Antibody Fv design against a putative pterin-4-alpha-carbinolamine dehydratase

The starting design is an antibody Fv that sits across the strands and adjoining loops of its target, a putative pterin-4-alpha-carbinolamine dehydratase from Halorhodospira halophila. All structures and outcomes described here are model predictions, and none comes from an experiment.

Target sequence: MSLTDKTCVPCQGGVAPMDRQQAEQMLVQVPEWSLDTDARMIYRRFKFRNFIDALSFVNRVTEVAEAEDHHPDILLGYGYAEVRIQTHKIEGLHENDFILAAKVDALGA

Starting design: VH: QVQLQESGAGLVKPSETLSLTCGVAGGSISGYDWSWIRQPPGKGLEWIGEINYNGFTYYNPSLKSRVTISVDTSKSQFSLKLSSVTAADTAVYYCARSDEEDRGDEGLAYWGQGTLVTVSS VL: DIQMTQSPSILSASVGDRVTITCRASQSVNNFLAWYQQKPGKAPTLVIYDATTLQSGVPSRFSGTESGTEFTLTISSLQPDDFATYYCQQDFRVPSTFGQGTKLEIK

Structure prediction before any mutation:
Amino acid sequence: MSLTDKTCVPCQGGVAPMDRQQAEQMLVQVPEWSLDTDARMIYRRFKFRNFIDALSFVNRVTEVAEAEDHHPDILLGYGYAEVRIQTHKIEGLHENDFILAAKVDALGA
Amino acid sequence: QVQLQESGAGLVKPSETLSLTCGVAGGSISGYDWSWIRQPPGKGLEWIGEINYNGFTYYNPSLKSRVTISVDTSKSQFSLKLSSVTAADTAVYYCARSDEEDRGDEGLAYWGQGTLVTVSS
Amino acid sequence: DIQMTQSPSILSASVGDRVTITCRASQSVNNFLAWYQQKPGKAPTLVIYDATTLQSGVPSRFSGTESGTEFTLTISSLQPDDFATYYCQQDFRVPSTFGQGTKLEIK
Repeated sequence: MSLTDKTCVPCQGGVAPMDRQQAEQMLVQVPEWSLDTDARMIYRRFKFRNFIDALSFVNRVTEVAEAEDHHPDILLGYGYAEVRIQTHKIEGLHENDFILAAKVDALGA
Repeated sequence: QVQLQESGAGLVKPSETLSLTCGVAGGSISGYDWSWIRQPPGKGLEWIGEINYNGFTYYNPSLKSRVTISVDTSKSQFSLKLSSVTAADTAVYYCARSDEEDRGDEGLAYWGQGTLVTVSS
Repeated sequence: DIQMTQSPSILSASVGDRVTITCRASQSVNNFLAWYQQKPGKAPTLVIYDATTLQSGVPSRFSGTESGTEFTLTISSLQPDDFATYYCQQDFRVPSTFGQGTKLEIK
């Protein structure tokens, strides 16, 4: 079952975040995404010709995030959007983060 | 005018860590994206990875978790570490920067001279 | 990974010739395509960025074109200084990738 076939679920308090090995194993399914130094966040930079195209992409990510009730941080700049995903409640990574990443990839930036 | 210079050991033993530093003179290290590229002797160019102005890194998956790129703003340097090297890692290593501050998307306008690193016993 | 395929691998030409080097991407790279010139023993130098924009200080005889996934570098009247190896690079998707190079040789 691919990540895009899944839906994000409410994350229970007290759930342990993924460790680095678990996160790296999940990254195989979203290979264009990177893992931060502490293995608490995944991120990907998307490139566009101009600011407006980047903003249009951000709006599409917003729709996906609202549908999943799981929200990224986004850095919008001229010609790029960097999408950063983590699960704040557990201060780390959860399967939801990778589900959202896969659905963002499907937008076809 | 910004100037880049690679430095580090030119000979590294197999299985050890290749470590290079790029010194940045004549310009700010902050606000730019910084890249490492390598070229095996007589062959083409291979992108190793980059570190963005905001501190986020992007690495070539072919090098997997062997690569670490970092910045030391106090020394105006950025560095490359490549662990578990083999003879296949023998190459000229270049550091490079894009022309535009805060975007990093206008090609690599500034390059160091390059430094050969040989992996051999 | 996006594969960048250059043609030809070796191009023999004379001073004054018009030459064209082609780079094909295996999938869309938008306009995130650069061209570099490299002379033996030297670092590459940027010639064209954003597929068609000439880098500052590069002679106007150099130009780039973009059509879908096909990109070209053209030198309208070859000069002695232009004999070198040329590389294209996409920087649209990680990993950024280079073409295998085109060696432009004196005939």

Numbering is sequential along each chain rather than following an antibody scheme. Binder residues are marked VH or VL, and unmarked residues belong to the target.

CDR-H2 covers the strands, with VH Tyr53 on Tyr80 and both VH Phe56 and VH Tyr58 against Tyr43. Three basic target residues have acidic partners: Arg45 pairs with VH Asp33, Lys47 with VH Asp105 and VL Asp91, and Arg49 with VL Glu66. Each round modifies the running best, and its swaps carry forward only if predicted binding improves.

1. Three swaps are made in CDR-H2: VH tyrosine 53 to tryptophan, phenylalanine 56 to tyrosine and tyrosine 58 to aspartate. Predicted binding is greatly reduced. The original rings cover Tyr80, Met41, Tyr43 and Arg84, and VH Tyr58 also hydrogen-bonds to Glu82 and the Arg45 backbone. An aspartate there would give up packing and bring negative charge toward Glu82, but the variant cannot be placed reliably, so the cause is uncertain.

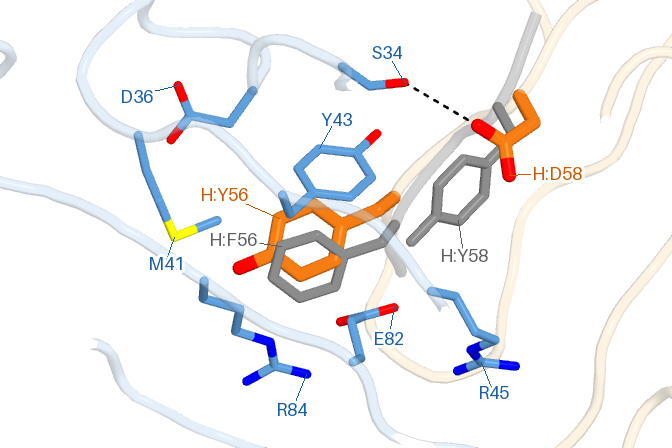
VH phenylalanine 56 to tyrosine and tyrosine 58 to aspartate near Tyr43, Arg45 and Glu82, with old side chains gray, new ones orange and target residues blue. Each close-up shows one of several predicted models, with close polar atoms joined by dashes; a bond that most other predictions lack is treated as absent in the text.

2. VH threonine 57 to glutamine is combined with VL asparagine 31 to tyrosine and VL aspartate 91 to tyrosine. The result is a poorer predicted binder. VH Gln57 and VL Tyr91 keep their backbone hydrogen bonds but lose, respectively, a side-chain bond to Tyr43 and the salt bridge to Lys47. The VH Asp33 bridge to Arg45 also goes. These losses seem to outweigh a new hydrogen bond from VL Tyr31 to Arg49.

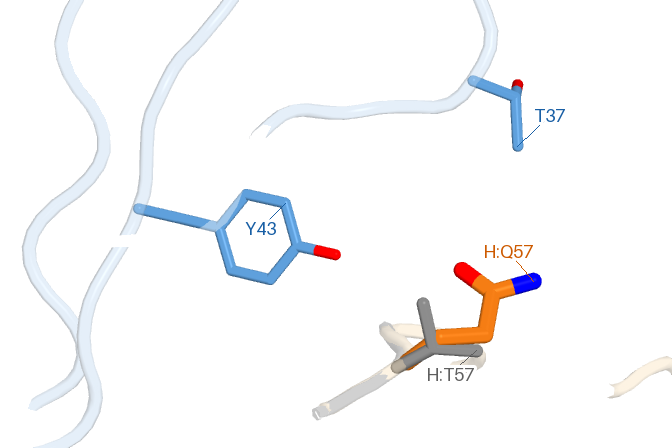
VH threonine 57 to glutamine, beside Thr37 and Tyr43.

3. This round changes VH asparagine 52 to glutamate, VH threonine 57 to leucine and VL phenylalanine 92 to tryptophan. Predicted binding is sharply reduced, and no dependable pose emerges. VH Asn52 lies close to Glu82, so a glutamate might be repelled. Leucine also removes a hydroxyl that bonds to Tyr43, and tryptophan adds bulk at Lys47, so any of the three could contribute.

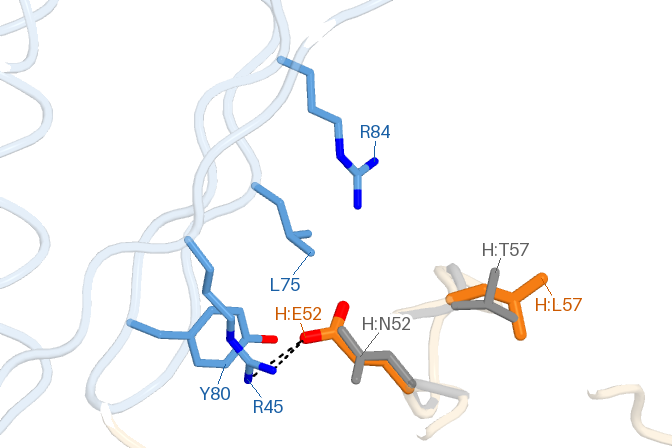
VH asparagine 52 to glutamate and threonine 57 to leucine with Arg45, Leu75, Tyr80 and Arg84, the old binder overlaid on the new pose.

4. A single CDR-H2 swap, VH phenylalanine 56 to leucine, improves predicted binding. Both side chains rest against Tyr43 and Arg84, but leucine exchanges contact with Met41 for contact with Glu82. The smaller, branched group probably fits this part of the strand surface better. This variant becomes the running best.

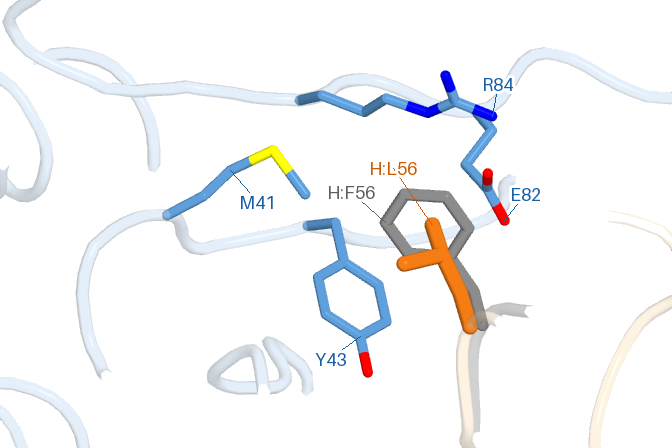
VH phenylalanine 56 to leucine among Met41, Tyr43, Glu82 and Arg84.

5. VH tyrosine 58 to histidine, paired with VL phenylalanine 32 to glutamine, gives a far poorer predicted binder. Histidine still meets Tyr43 but loses the packing on Arg45 and both of tyrosine's hydrogen bonds. In CDR-L1, glutamine stays against Lys47 but trades packing on Phe48 for a bond to its backbone, and nearby VL Asn30 leaves Arg49. Weakening two aromatic anchors at once is a plausible cause.

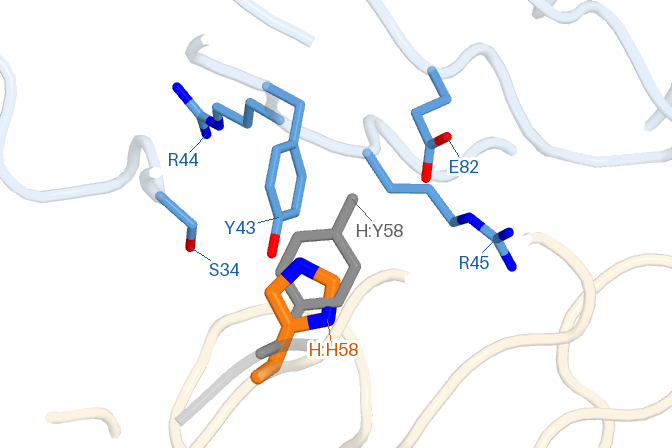
VH tyrosine 58 to histidine, with Ser34, Tyr43, Arg45 and Glu82.

6. With VH leucine 56 to methionine, predicted binding is essentially unchanged. Methionine keeps the contacts with Tyr43 and Arg84, though not Glu82, suggesting that either aliphatic side chain can serve here. The running best retains leucine.

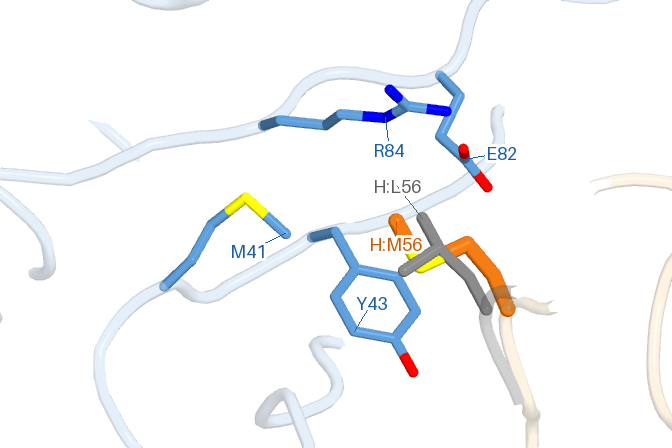
VH leucine 56 to methionine among Met41, Tyr43, Glu82 and Arg84.

7. The swaps are VH tyrosine 53 to leucine, VH leucine 56 to phenylalanine and VL phenylalanine 92 to leucine. Predicted binding is reduced. VH Leu53 cannot hydrogen-bond to Tyr80 and finds no lasting contact, while VL Leu92 only grazes Lys47. Restoring VH Phe56 reverses round 4 and likely explains part of the decline, leaving the cost of the two new leucines unresolved.

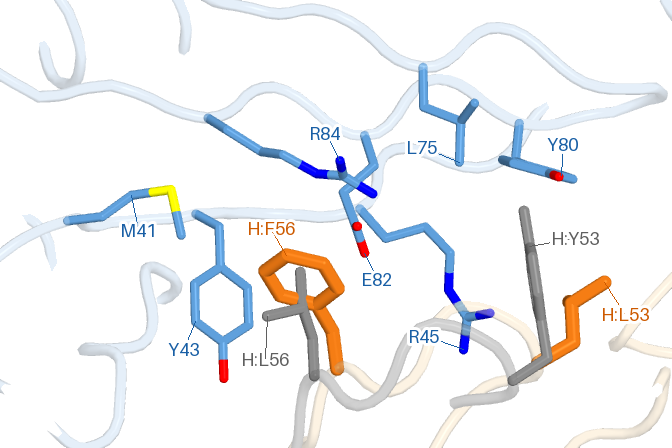
VH leucine 56 to phenylalanine and tyrosine 53 to leucine, facing Tyr43, Tyr80, Glu82 and Arg84.

8. VH asparagine 54 to threonine accompanies VL phenylalanine 92 to tyrosine, and predicted binding is slightly improved. The hydrogen bond from VH position 54 moves from Glu82 to Arg84, while VL Tyr92 in CDR-L3 keeps a ring against Lys47. Each swap preserves the kind of interaction, and their contributions cannot be separated. Both enter the running best.

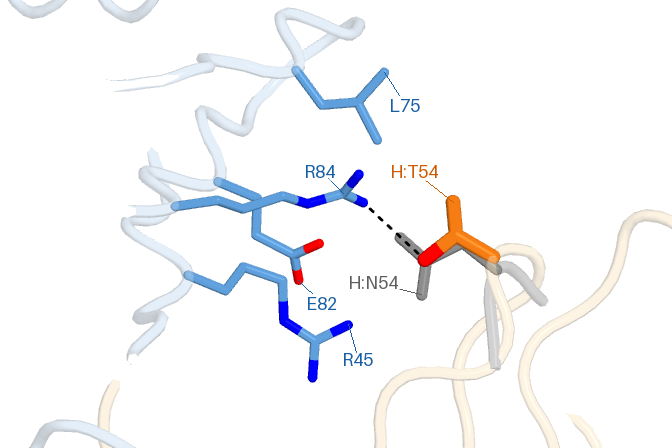
VH asparagine 54 to threonine, near Leu75, Glu82 and Arg84.

9. Changing VH glutamate 106 to tyrosine, VL asparagine 30 to histidine and VL aspartate 91 to glutamine yields a poorer predicted binder. VL His30 loses the hydrogen bond and packing at Arg49, and neutral VL Gln91 holds Lys47 only through a backbone bond. VH Tyr106 merely brushes the target's loops. VH Asp105 gains salt bridges to Arg45 and Lys47, apparently without making up the difference.

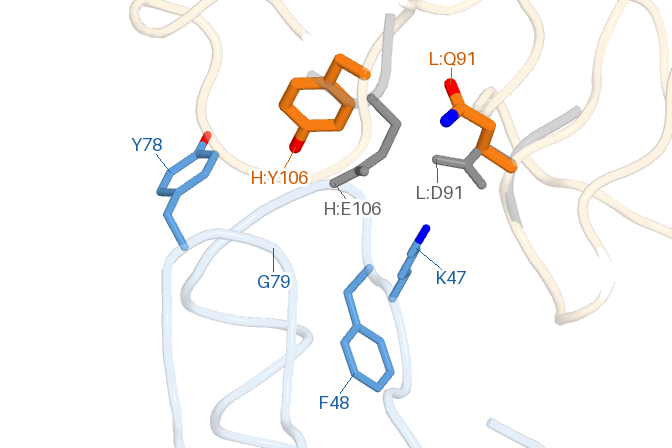
VL aspartate 91 to glutamine and VH glutamate 106 to tyrosine, with Lys47, Phe48 and Tyr78.

10. VH receives asparagine 52 to arginine, threonine 57 to tyrosine and arginine 103 to isoleucine. Predicted binding is reduced. VH Arg52 replaces a hydrogen bond to Glu82 with a salt bridge, but also presses against positively charged Arg45. VH Tyr57 keeps the backbone bond to Tyr43, and VH Ile103 settles on Gly77 and Tyr80. Charge repulsion and lost hydrogen bonds to Arg84 and Arg49 may outweigh the added contacts.

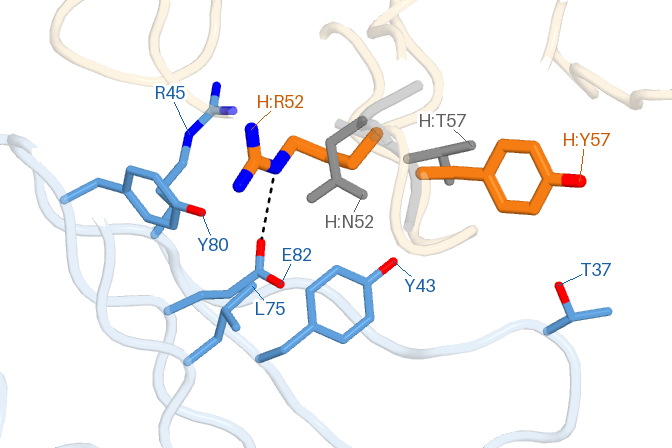
VH asparagine 52 to arginine and threonine 57 to tyrosine, near Tyr43, Arg45 and Glu82.

11. VH glycine 104 to arginine, VL valine 94 to asparagine and VL proline 95 to arginine together make a slightly better predicted binder. In CDR-H3, VH Arg104 lies against Tyr78, which glycine scarcely reaches, and bonds to the Arg49 backbone. VL Asn94 and VL Arg95, at previously unengaged CDR-L3 positions, bond to the backbones of Glu32 and Pro31, respectively. The wider footprint may explain the gain, and all three swaps carry forward.

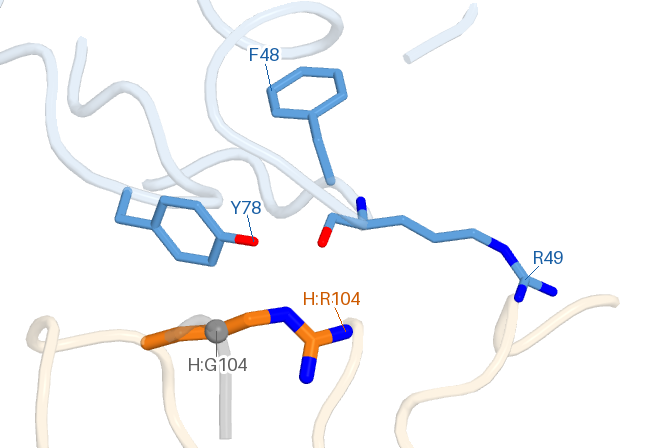
VH glycine 104 to arginine, beside Phe48, Arg49 and Tyr78.

12. The round combines VH glutamate 106 to aspartate, VL threonine 53 to serine and VL arginine 93 to threonine. Predicted binding improves slightly. The first two positions have no stable target contact before or after. VL Thr93 gives up a salt bridge to Glu32 but removes a positive charge near Arg44, while VL Asn94 shifts from Glu32 to Arg45. Relief of repulsion is one possible explanation. All three swaps join the running best.

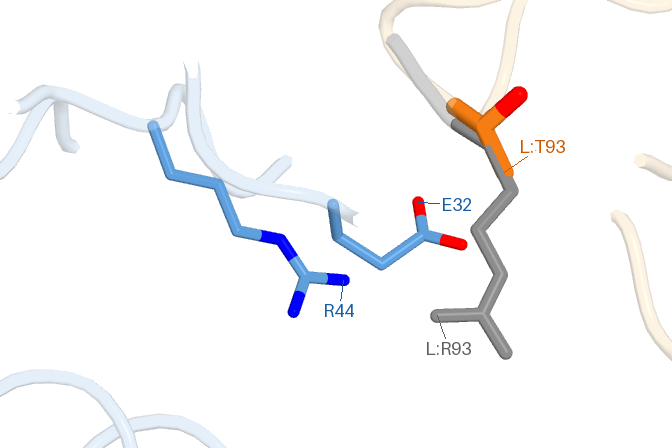
VL arginine 93 to threonine, with Glu32 and Arg44.

13. VH tyrosine 53 to phenylalanine, VH arginine 103 to glycine and VL asparagine 30 to serine leave predicted binding about the same. VH Phe53 loses the hydrogen bond to Tyr80 but packs against it and Leu75. VL Ser30 still bonds to Arg49, and VH position 103 remains marginal. The main interactions appear to survive, and the running best stands.

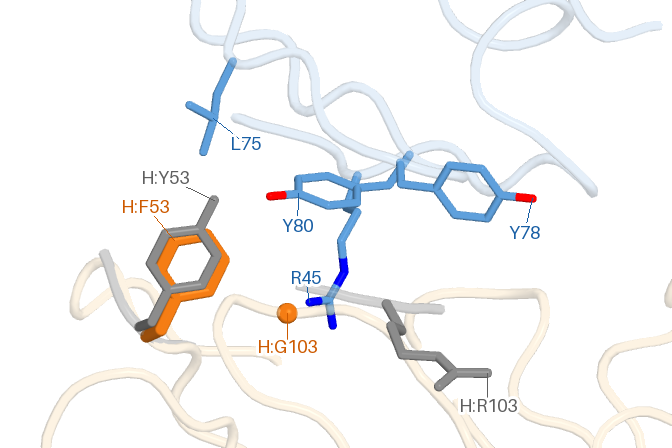
VH tyrosine 53 to phenylalanine and arginine 103 to glycine, near Leu75, Tyr78 and Tyr80.

14. After VH asparagine 52 to alanine and VH arginine 104 to glycine, predicted binding is effectively unchanged. Alanine drops a hydrogen bond to Glu82, and glycine gives up packing along Arg49, Tyr78 and Gly79. Other residues may compensate, as VH Arg103 meets Tyr78 and VH Glu50 pairs with Arg45. Neither swap is kept.

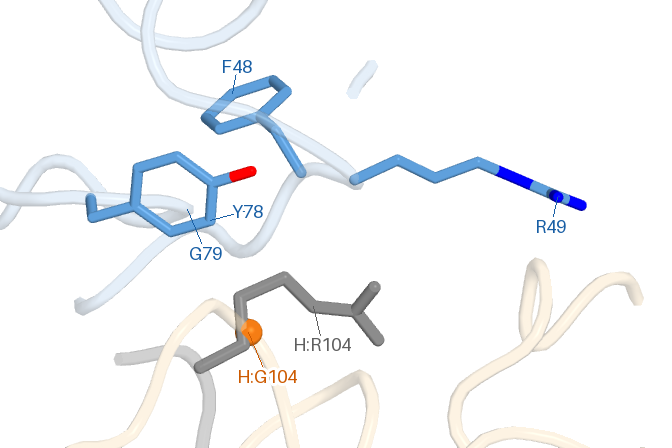
VH arginine 104 to glycine, beside Arg49, Tyr78 and Gly79.

15. On its own, VH tyrosine 53 to phenylalanine gives a comparable predicted binder. The ring again stays on Tyr80 and reaches Leu75 while the hydrogen bond disappears, which suggests that the hydroxyl is dispensable. Tyrosine remains in the running best.

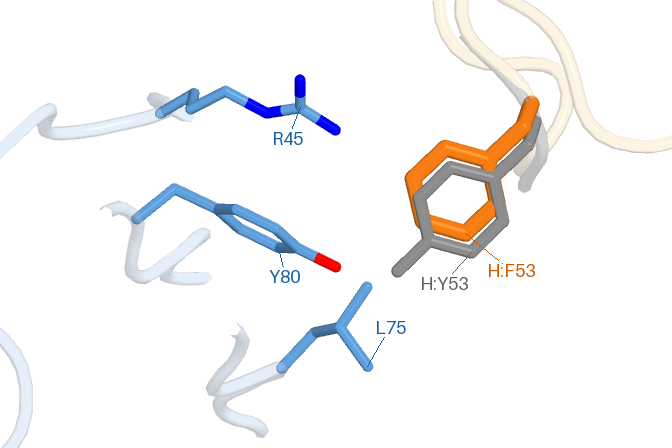
VH tyrosine 53 to phenylalanine, with Arg45, Leu75 and Tyr80.

16. In CDR-H3, VH aspartate 102 to tyrosine makes no appreciable difference to predicted binding. Aspartate has no persistent target contact and tyrosine only skims Tyr80, so the position seems too peripheral for the ring to help. The swap is not retained.

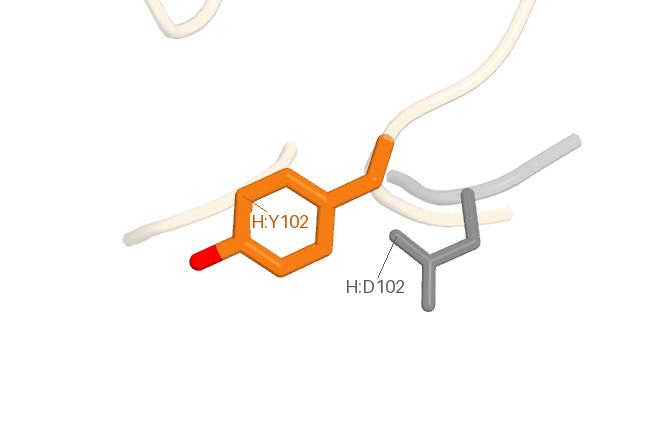
VH aspartate 102 to tyrosine, with no target residue near enough to be drawn.

17. VH arginine 104 to glycine is paired with VL tyrosine 92 to isoleucine. Predicted binding is reduced. Glycine again gives up the packing around Tyr78, and isoleucine hardly reaches Lys47. Since round 14 tolerates the same glycine, loss of the VL ring is the likelier cause, although neither swap is tested alone.

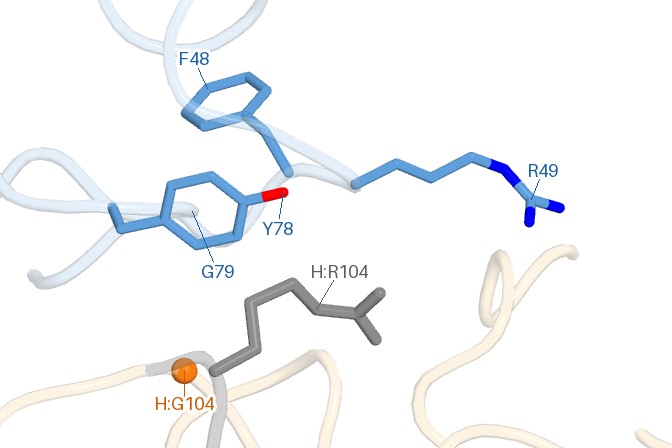
VH arginine 104 to glycine, with Phe48, Arg49, Tyr78 and Gly79.

The overall best is the design from round 12, a far better predicted binder than the start, with a confidently modelled interface. It carries Thr54, Leu56, Arg104 and Asp106 in VH, and Ser53, Tyr92, Thr93, Asn94 and Arg95 in VL.

Final design: VH: QVQLQESGAGLVKPSETLSLTCGVAGGSISGYDWSWIRQPPGKGLEWIGEINYTGLTYYNPSLKSRVTISVDTSKSQFSLKLSSVTAADTAVYYCARSDEEDRRDDGLAYWGQGTLVTVSS VL: DIQMTQSPSILSASVGDRVTITCRASQSVNNFLAWYQQKPGKAPTLVIYDATSLQSGVPSRFSGTESGTEFTLTISSLQPDDFATYYCQQDYTNRSTFGQGTKLEIK

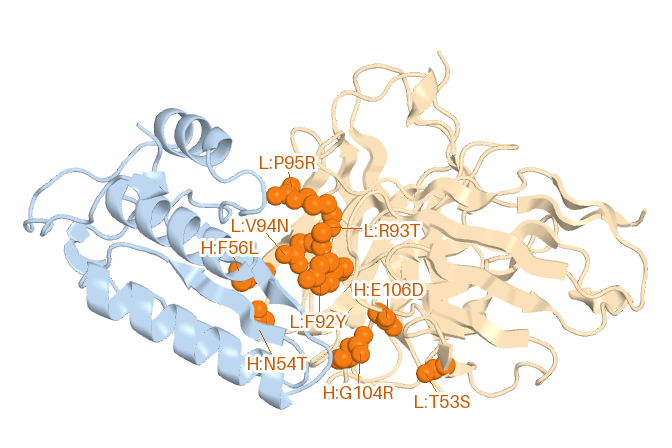
The whole final complex, with the target pale blue, the binder pale orange and side chains that differ from the start as orange spheres.

On the target's strands, the predictions favor an aliphatic side chain at VH 56 against Tyr43 and Arg84. Leucine provides the only gain traced to a single swap, and methionine does about as well. They also favor keeping VH Tyr58, which combines packing with bonds to Glu82 and the Arg45 backbone, and either tyrosine or phenylalanine at VH 53 against Tyr80. Small residues appear to suit VH 52, 54 and 57.

Around the target's basic residues, the better predicted binders keep VH Asp33 near Arg45 and surround Lys47 with VL Asp91, VL Phe32 and a phenylalanine or tyrosine at VL 92. Arg49 meets VL Glu66 and a small polar residue at VL 30. Polar side chains at VL 94 and 95 that reach the target backbone may add a little, while VH 102 to 104 appear more permissive.

The predictions argue against a long charged residue at VH 52, where both Arg45 and Glu82 are close, against neutralizing VL Asp91, and against replacing the ring at VL 92 with an aliphatic group. Designs that replace VH Tyr58 fare especially poorly. Each of these cautions is inferred from swaps made in combination.